Side chains at the interface of a minibinder and a bacterial imine deaminase

A phenylalanine at the end of a helix, just past a pair of alanines, marked this site on the bacterial reactive intermediate/imine deaminase. Around it lay strands bearing charged and aromatic residues, and loops rich in glycine.

Target sequence: MNEPDTRAPIEYFPGGRPGSPFSRAVRVGDTLYLSGQIGNRADGTKADDLAGQTRQTMENIKAELAAFGLGMDAIFKCTVMLADMDQWRDFNAVYLEYFAPDRLPARSAFGADKLVGGALTEVECCAYMPGNNA

Starting design, a helical minibinder of 74 residues: QLRPFTEADRERADELYREAAKLKKKAGGDSSKMSPEDRKAFMENAKNYLRIQLPQYAEVFIATLERIEEERLQ

Predicted complex (target, then binder):
């Protein structure tokens, strides 16, 4: 196929839900790009407050990374969307539980008018996933 | 039909995650360096964790894990 092609292959991991209009993750070289996650519990519900939704969002990211054999320490970049930026400190209180203080991911955080399903937060992460390591 | 996610589910999932993480740390963060016994335990813990955390879509996520970890052996 592209024998002289020096580009890293791009691998697409489909969403868990059939017909999803996006991949749950895409791998480009040693970088895994995860789609944003919201705080849906396993039963499809969300907590009523930001702290609960943040915790579930981070747990959902953790579970998705586990499907790639990765831990939270593989994350190097997060994009944070909040329905209410006045809750930035409340978001951080939970978010910081998931990272070592000396290995915090690079981050942007900003307000969004509406998030899918009425979510109070959405978090999108990139993770280091080296290719052939053997 | 989804059942409620309970405190017991959370505690079990946390235990499974910690046990898988211990095995990976023992291998220096490289699952390809695990003994066959440790690799079997790692995979079992990780799959059961996914079944608790992602019950509706667990088999898709487990299939991904199996493929990725198989590729790491090659």

Every structure and every effect on binding below was computed, so each is a plausible estimate and none is a measurement. Each variant was built on the best design so far, called the reference, and compared with it. Mutations always refer to the binder.

Ile68Lys changed a residue of the binder's third helix that lay against target Phe13, Phe68 and Met129. It was predicted to destabilize the complex greatly. No reliable binding geometry emerged, probably because a charged amine is costly to bury among aromatic rings and a methionine.

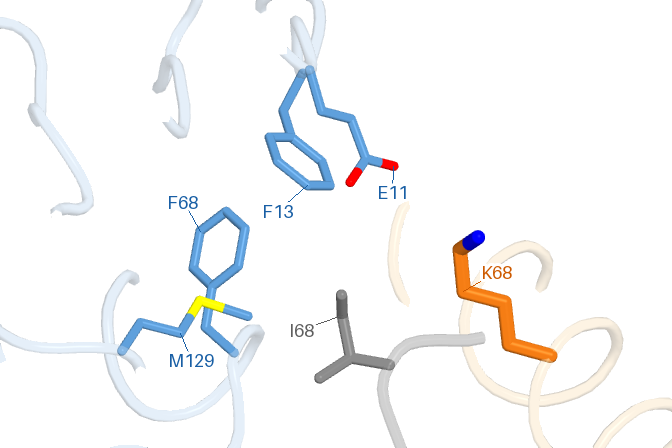
Ile68Lys overlaid on the reference near target Phe13, Phe68 and Met129, with the old side chain gray, the new one orange and target residues blue. The close-ups each come from a single predicted structure, whose polar contacts are dashed; the text goes by what most predictions agree on, which may be fewer bonds.

Phe5Ile/Tyr17Gln replaced two aromatic residues, one in the binder's opening loop against target Ala42 and one in its first helix against target Lys62. The prediction was a much less stable complex, with the binder's position uncertain. Losing either ring's broad packing surface could have been responsible.

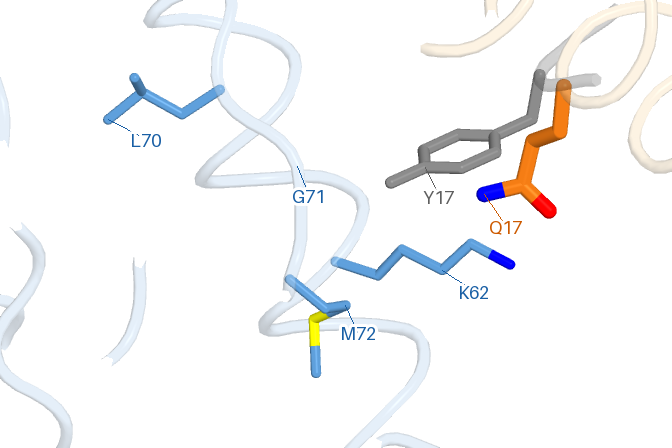
Tyr17Gln overlaid on the reference near target Lys62, Leu70, Gly71 and Met72.

Leu65Arg altered a third-helix residue that packed against target Ala67 and shared a backbone-to-backbone hydrogen bond with it. Strong destabilization was predicted, and the binder could not be placed with confidence. Arginine can make the same backbone bond, so the likelier trouble was its charge beside a nonpolar surface.

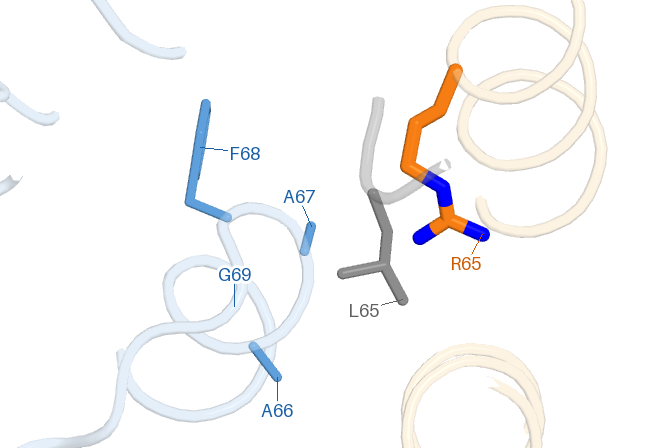
Leu65Arg overlaid on the reference near target Ala66 to Gly69.

In Arg3Lys/Arg72Pro, the first arginine had only grazed target Asp43, while the second had hydrogen-bonded to the backbone of target Phe68. The pair was predicted to destabilize the complex severely, leaving no dependable arrangement. Proline was the stronger suspect, since it cannot donate that bond and tends to disrupt helices, but it was not tested alone.

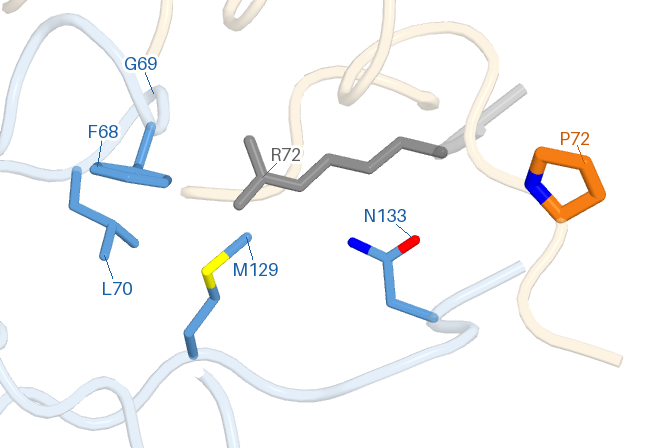
Arg72Pro overlaid on the reference near target Phe68, Gly69 and Met129.

Gln53Tyr/Tyr57Thr changed a second-helix glutamine resting on target Ala63, and a loop tyrosine that lay along target Gly16 and Arg17 and hydrogen-bonded to the latter. Predicted stability fell sharply, and the new contacts could not be established. A ring might have crowded the target helix, or threonine might have been too short to reach the target loop.

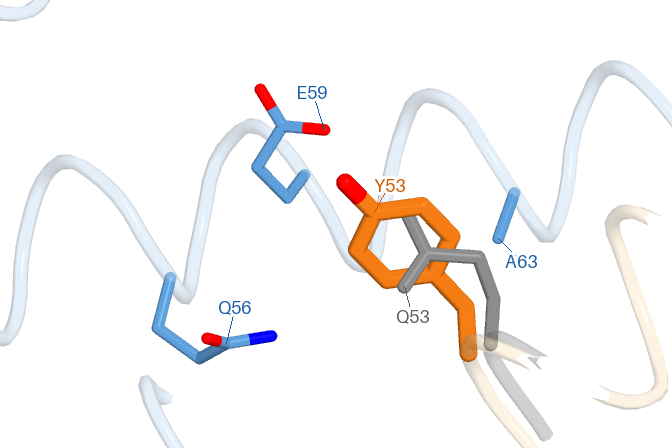
Gln53Tyr overlaid on the reference near target Gln56, Glu59 and Ala63.

Tyr49Val/Phe61Arg removed two more rings. Binder Tyr49, in the second helix, had covered target Ala63 and Ala66 and bonded to the former's backbone, while binder Phe61, in the third, had touched target Arg24, Glu64 and Ala67. The modelled complex was heavily destabilized and had no well-defined geometry. Valine lacks tyrosine's reach and hydroxyl, and the new arginine may have been repelled by target Arg24.

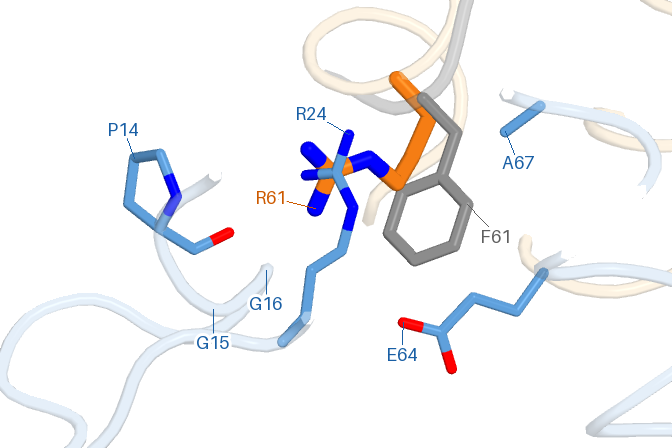
Phe61Arg overlaid on the reference near target Arg24, Glu64 and Ala67.

Tyr17Gln/Lys24His altered the first helix, where the tyrosine met target Lys62 and the lysine hydrogen-bonded to the backbone of target Gly69. This too was predicted to destabilize the complex greatly, without a trustworthy placement. Suspicion fell on the recurring Tyr17Gln, although histidine may also have been too short to keep the lysine's bond.

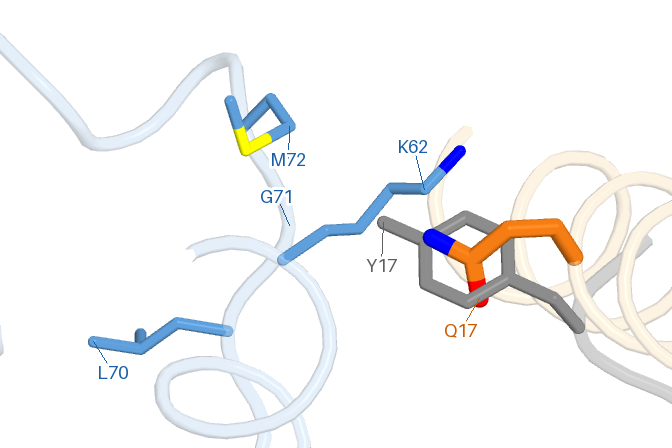
Tyr17Gln with target Lys62, Leu70, Gly71 and Met72.

Pro55Ile exchanged a residue in the loop between the second and third helices that touched target Ala42. A large loss of stability was predicted, and the binding mode became uncertain. Since isoleucine is also nonpolar, proline's compact shape or its restraint on the backbone probably mattered.

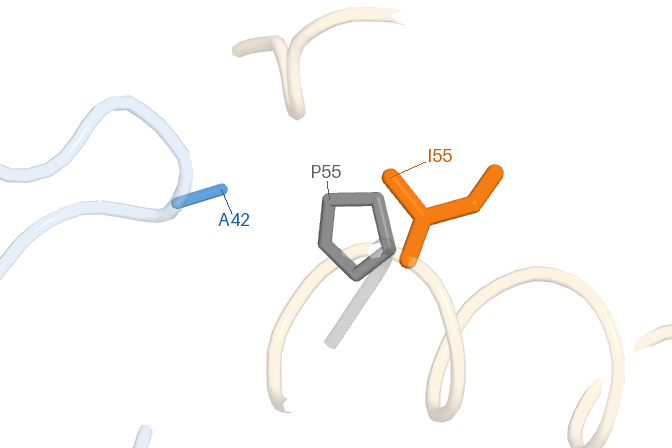
Pro55Ile overlaid on the reference near target Ala42.

Leu65Phe again replaced the leucine lying on target Ala67. It was predicted to stabilize the complex and became the reference. Phenylalanine kept both the packing and the backbone bond. Elsewhere, binder Phe5 gained contact with target Arg41 and Asp43, binder Arg10 approached the like-charged target Arg41, and binder Arg72 lost its bond to target Phe68. The larger nonpolar group may have seated the binder better, though its own contacts did not explain the gain.

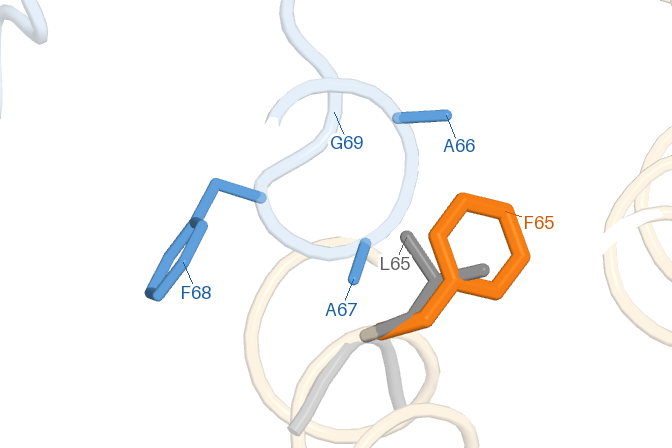
Leu65Phe with target Ala66, Ala67, Phe68 and Gly69.

Gln53Met swapped the amide over target Ala63 for a nonpolar chain of similar length. The mutation was predicted to be strongly destabilizing. No credible arrangement remained, and the glutamine's packing contact offered no clear reason why.

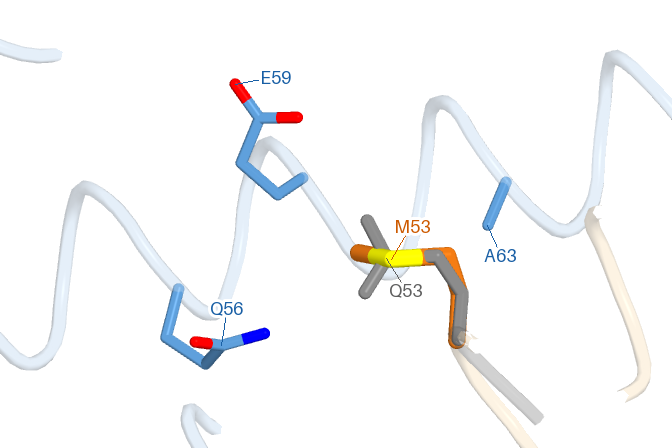
Gln53Met with target Gln56, Glu59 and Ala63.

Gln53Met/Val60Glu combined that mutation with one at a third-helix valine that brushed target Pro14. Together they were predicted to stabilize the complex, and both were carried forward. The methionine rested on target Ala63, and the glutamate lightly touched target Gly16 and Arg24. Val60Glu was the sole difference from the preceding variant, so it accounted for the recovery in this background, perhaps through attraction to the target arginine. Whether methionine helped once glutamate was present remained unknown.

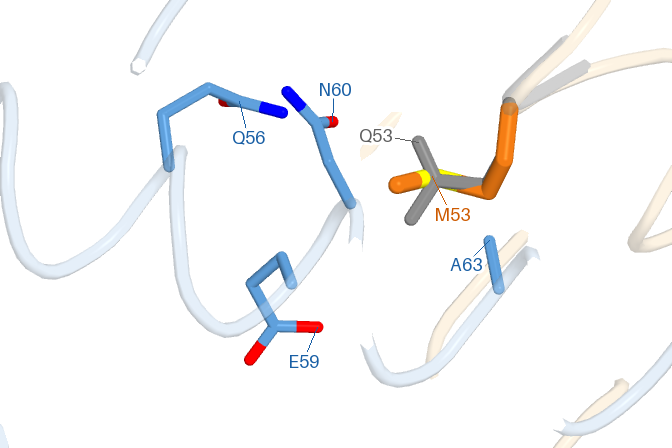
Gln53Met with target Gln56, Glu59, Asn60 and Ala63.

Tyr17Ala cut the side chain against target Lys62 down to a methyl group. The computed complex was far less stable, with no settled position for the binder. This single mutation supported the earlier suspicion about the tyrosine, whose ring probably supplied useful packing along the lysine's hydrocarbon chain.

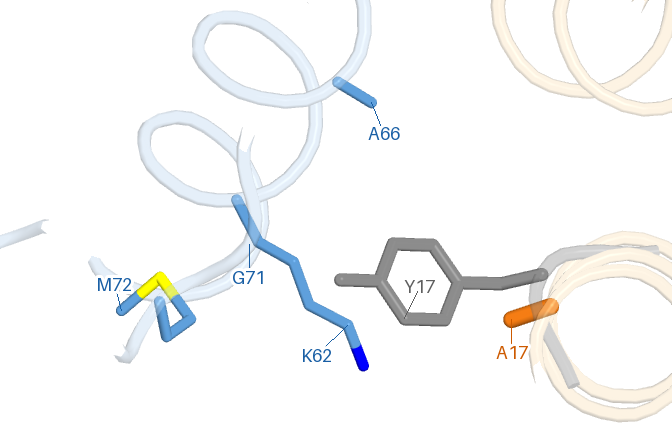
Tyr17Ala overlaid on the reference near target Lys62, Ala66, Gly71 and Met72.

Arg10Ala shortened a first-helix residue that, in the current reference, hydrogen-bonded to target Gln56. It was predicted to destabilize the complex, though less than Tyr17Ala. Alanine made no consistent contact, binder Thr64 lost its bond to target Arg24, and binder Asp14 was no longer close to the like-charged target Glu59. The lost bonds apparently outweighed any relief from repulsion.

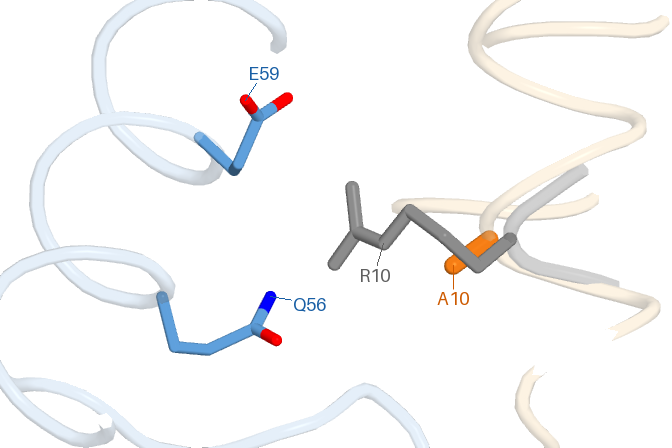
Arg10Ala with target Gln56 and Glu59.

Phe5Met/Pro55Ile changed two loop residues that met target Ala42. The phenylalanine also lay against target Arg41 and Asp43, bonding to the latter through its backbone. Marked destabilization was predicted. Both new residues packed only against target Ala42. Binder Leu2 lost contact with target Asp43, and binder Thr64 and Arg72 lost their bonds to target Arg24 and Gly69, respectively. A new bond from binder Glu60 to the backbone of target Gly16 seemingly could not offset this loosening.

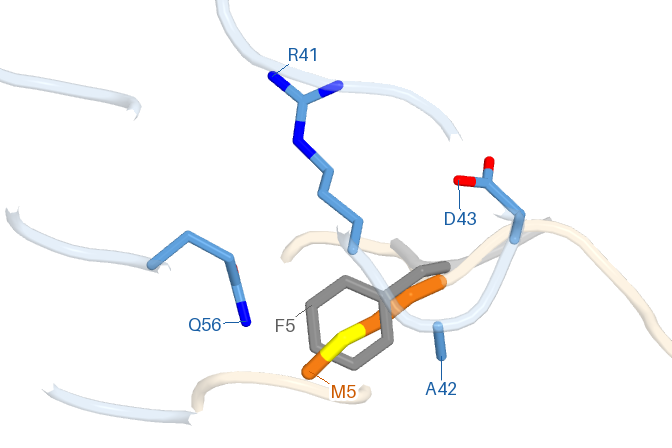
Phe5Met with target Arg41, Ala42, Asp43 and Gln56.

Tyr57Gln/Phe61Ser put smaller polar groups in place of one ring on target Gly16 and Arg17 and another on target Arg24, Glu64 and Ala67. The variant was predicted to stabilize the complex and became the reference. The glutamine touched target Gly16 and hydrogen-bonded to its backbone, while the serine bonded to target Arg24 in place of binder Thr64. Binder Leu50 also gained packing against target Ala66, and binder Phe65 against target Gly69. Hydrogen bonds may have suited this polar patch better than rings did, but neither mutation could be credited alone.

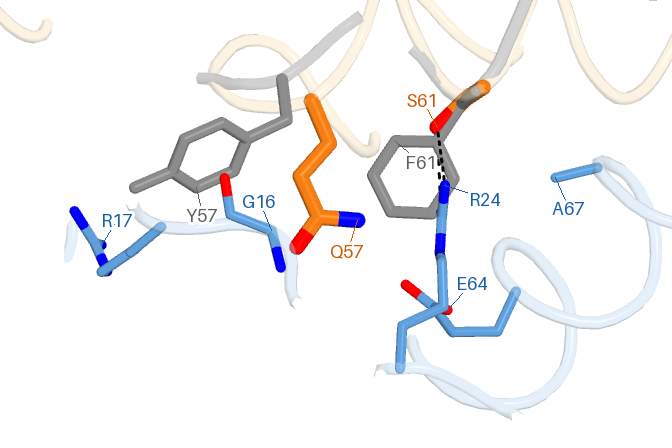
Tyr57Gln/Phe61Ser with target Gly16, Arg17, Arg24, Glu64 and Ala67.

Asp14Lys/Leu54Asn reversed a first-helix charge near target Glu59 and replaced a loop leucine lying on target Ala63 and Glu64. It was predicted to destabilize the complex greatly. The binder shifted, leaving the lysine without a steady partner and the asparagine just skimming target Gly69. Lost nonpolar packing was a plausible cause, although the charge reversal could also have contributed.

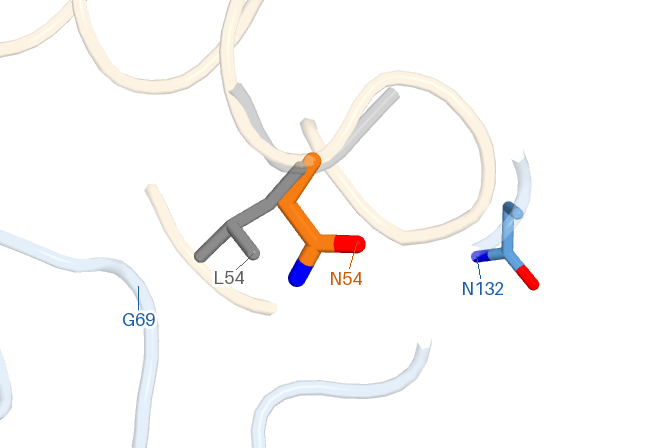
Leu54Asn near target Gly69 and Asn132, with the reference binder overlaid on the variant's pose.

The best design overall carried Gln53Met/Tyr57Gln/Val60Glu/Phe61Ser/Leu65Phe. It was predicted to form a far more stable complex than the starting design, with a confidently modelled interface.

Final sequence: QLRPFTEADRERADELYREAAKLKKKAGGDSSKMSPEDRKAFMENAKNYLRIMLPQQAEESIATFERIEEERLQ

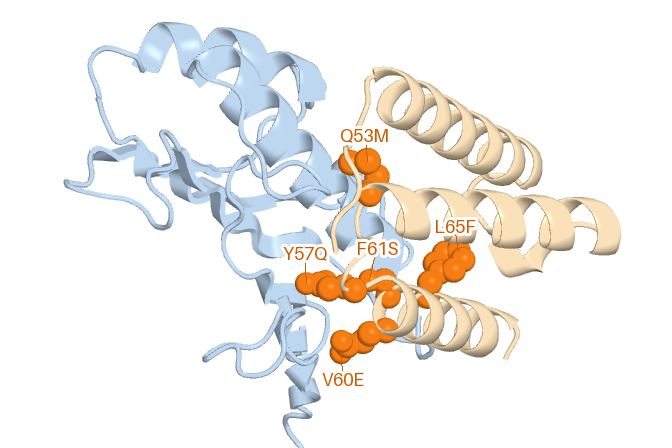
The whole final complex, with the target pale blue, the binder pale orange and side chains that differ from the start as orange spheres.

For this target, the predictions favored nonpolar cover along the helix running to target Phe68. Single mutations supported tyrosine at binder position 17 against target Lys62, phenylalanine at binder position 65 against target Ala67, and isoleucine at binder position 68 against target Phe68 and Met129. Binder Tyr49, Leu50, Met53 and Leu54 completed that surface, though their individual value was less certain. At the loop around target Ala42, the predictions favored binder Pro55 and, on evidence from paired mutations only, binder Phe5.

Around this core, they favored polar partners: binder Arg10 for target Gln56, and binder Gln57, Glu60 and Ser61 facing target Gly16 and Arg24. They argued against positive charge at binder positions 65 and 68, trimming binder Tyr17 or Arg10, and introducing binder Met53 without Glu60. More tentatively, they also disfavored proline in the binder's third helix, arginine opposite target Arg24, and a polar replacement for binder Leu54.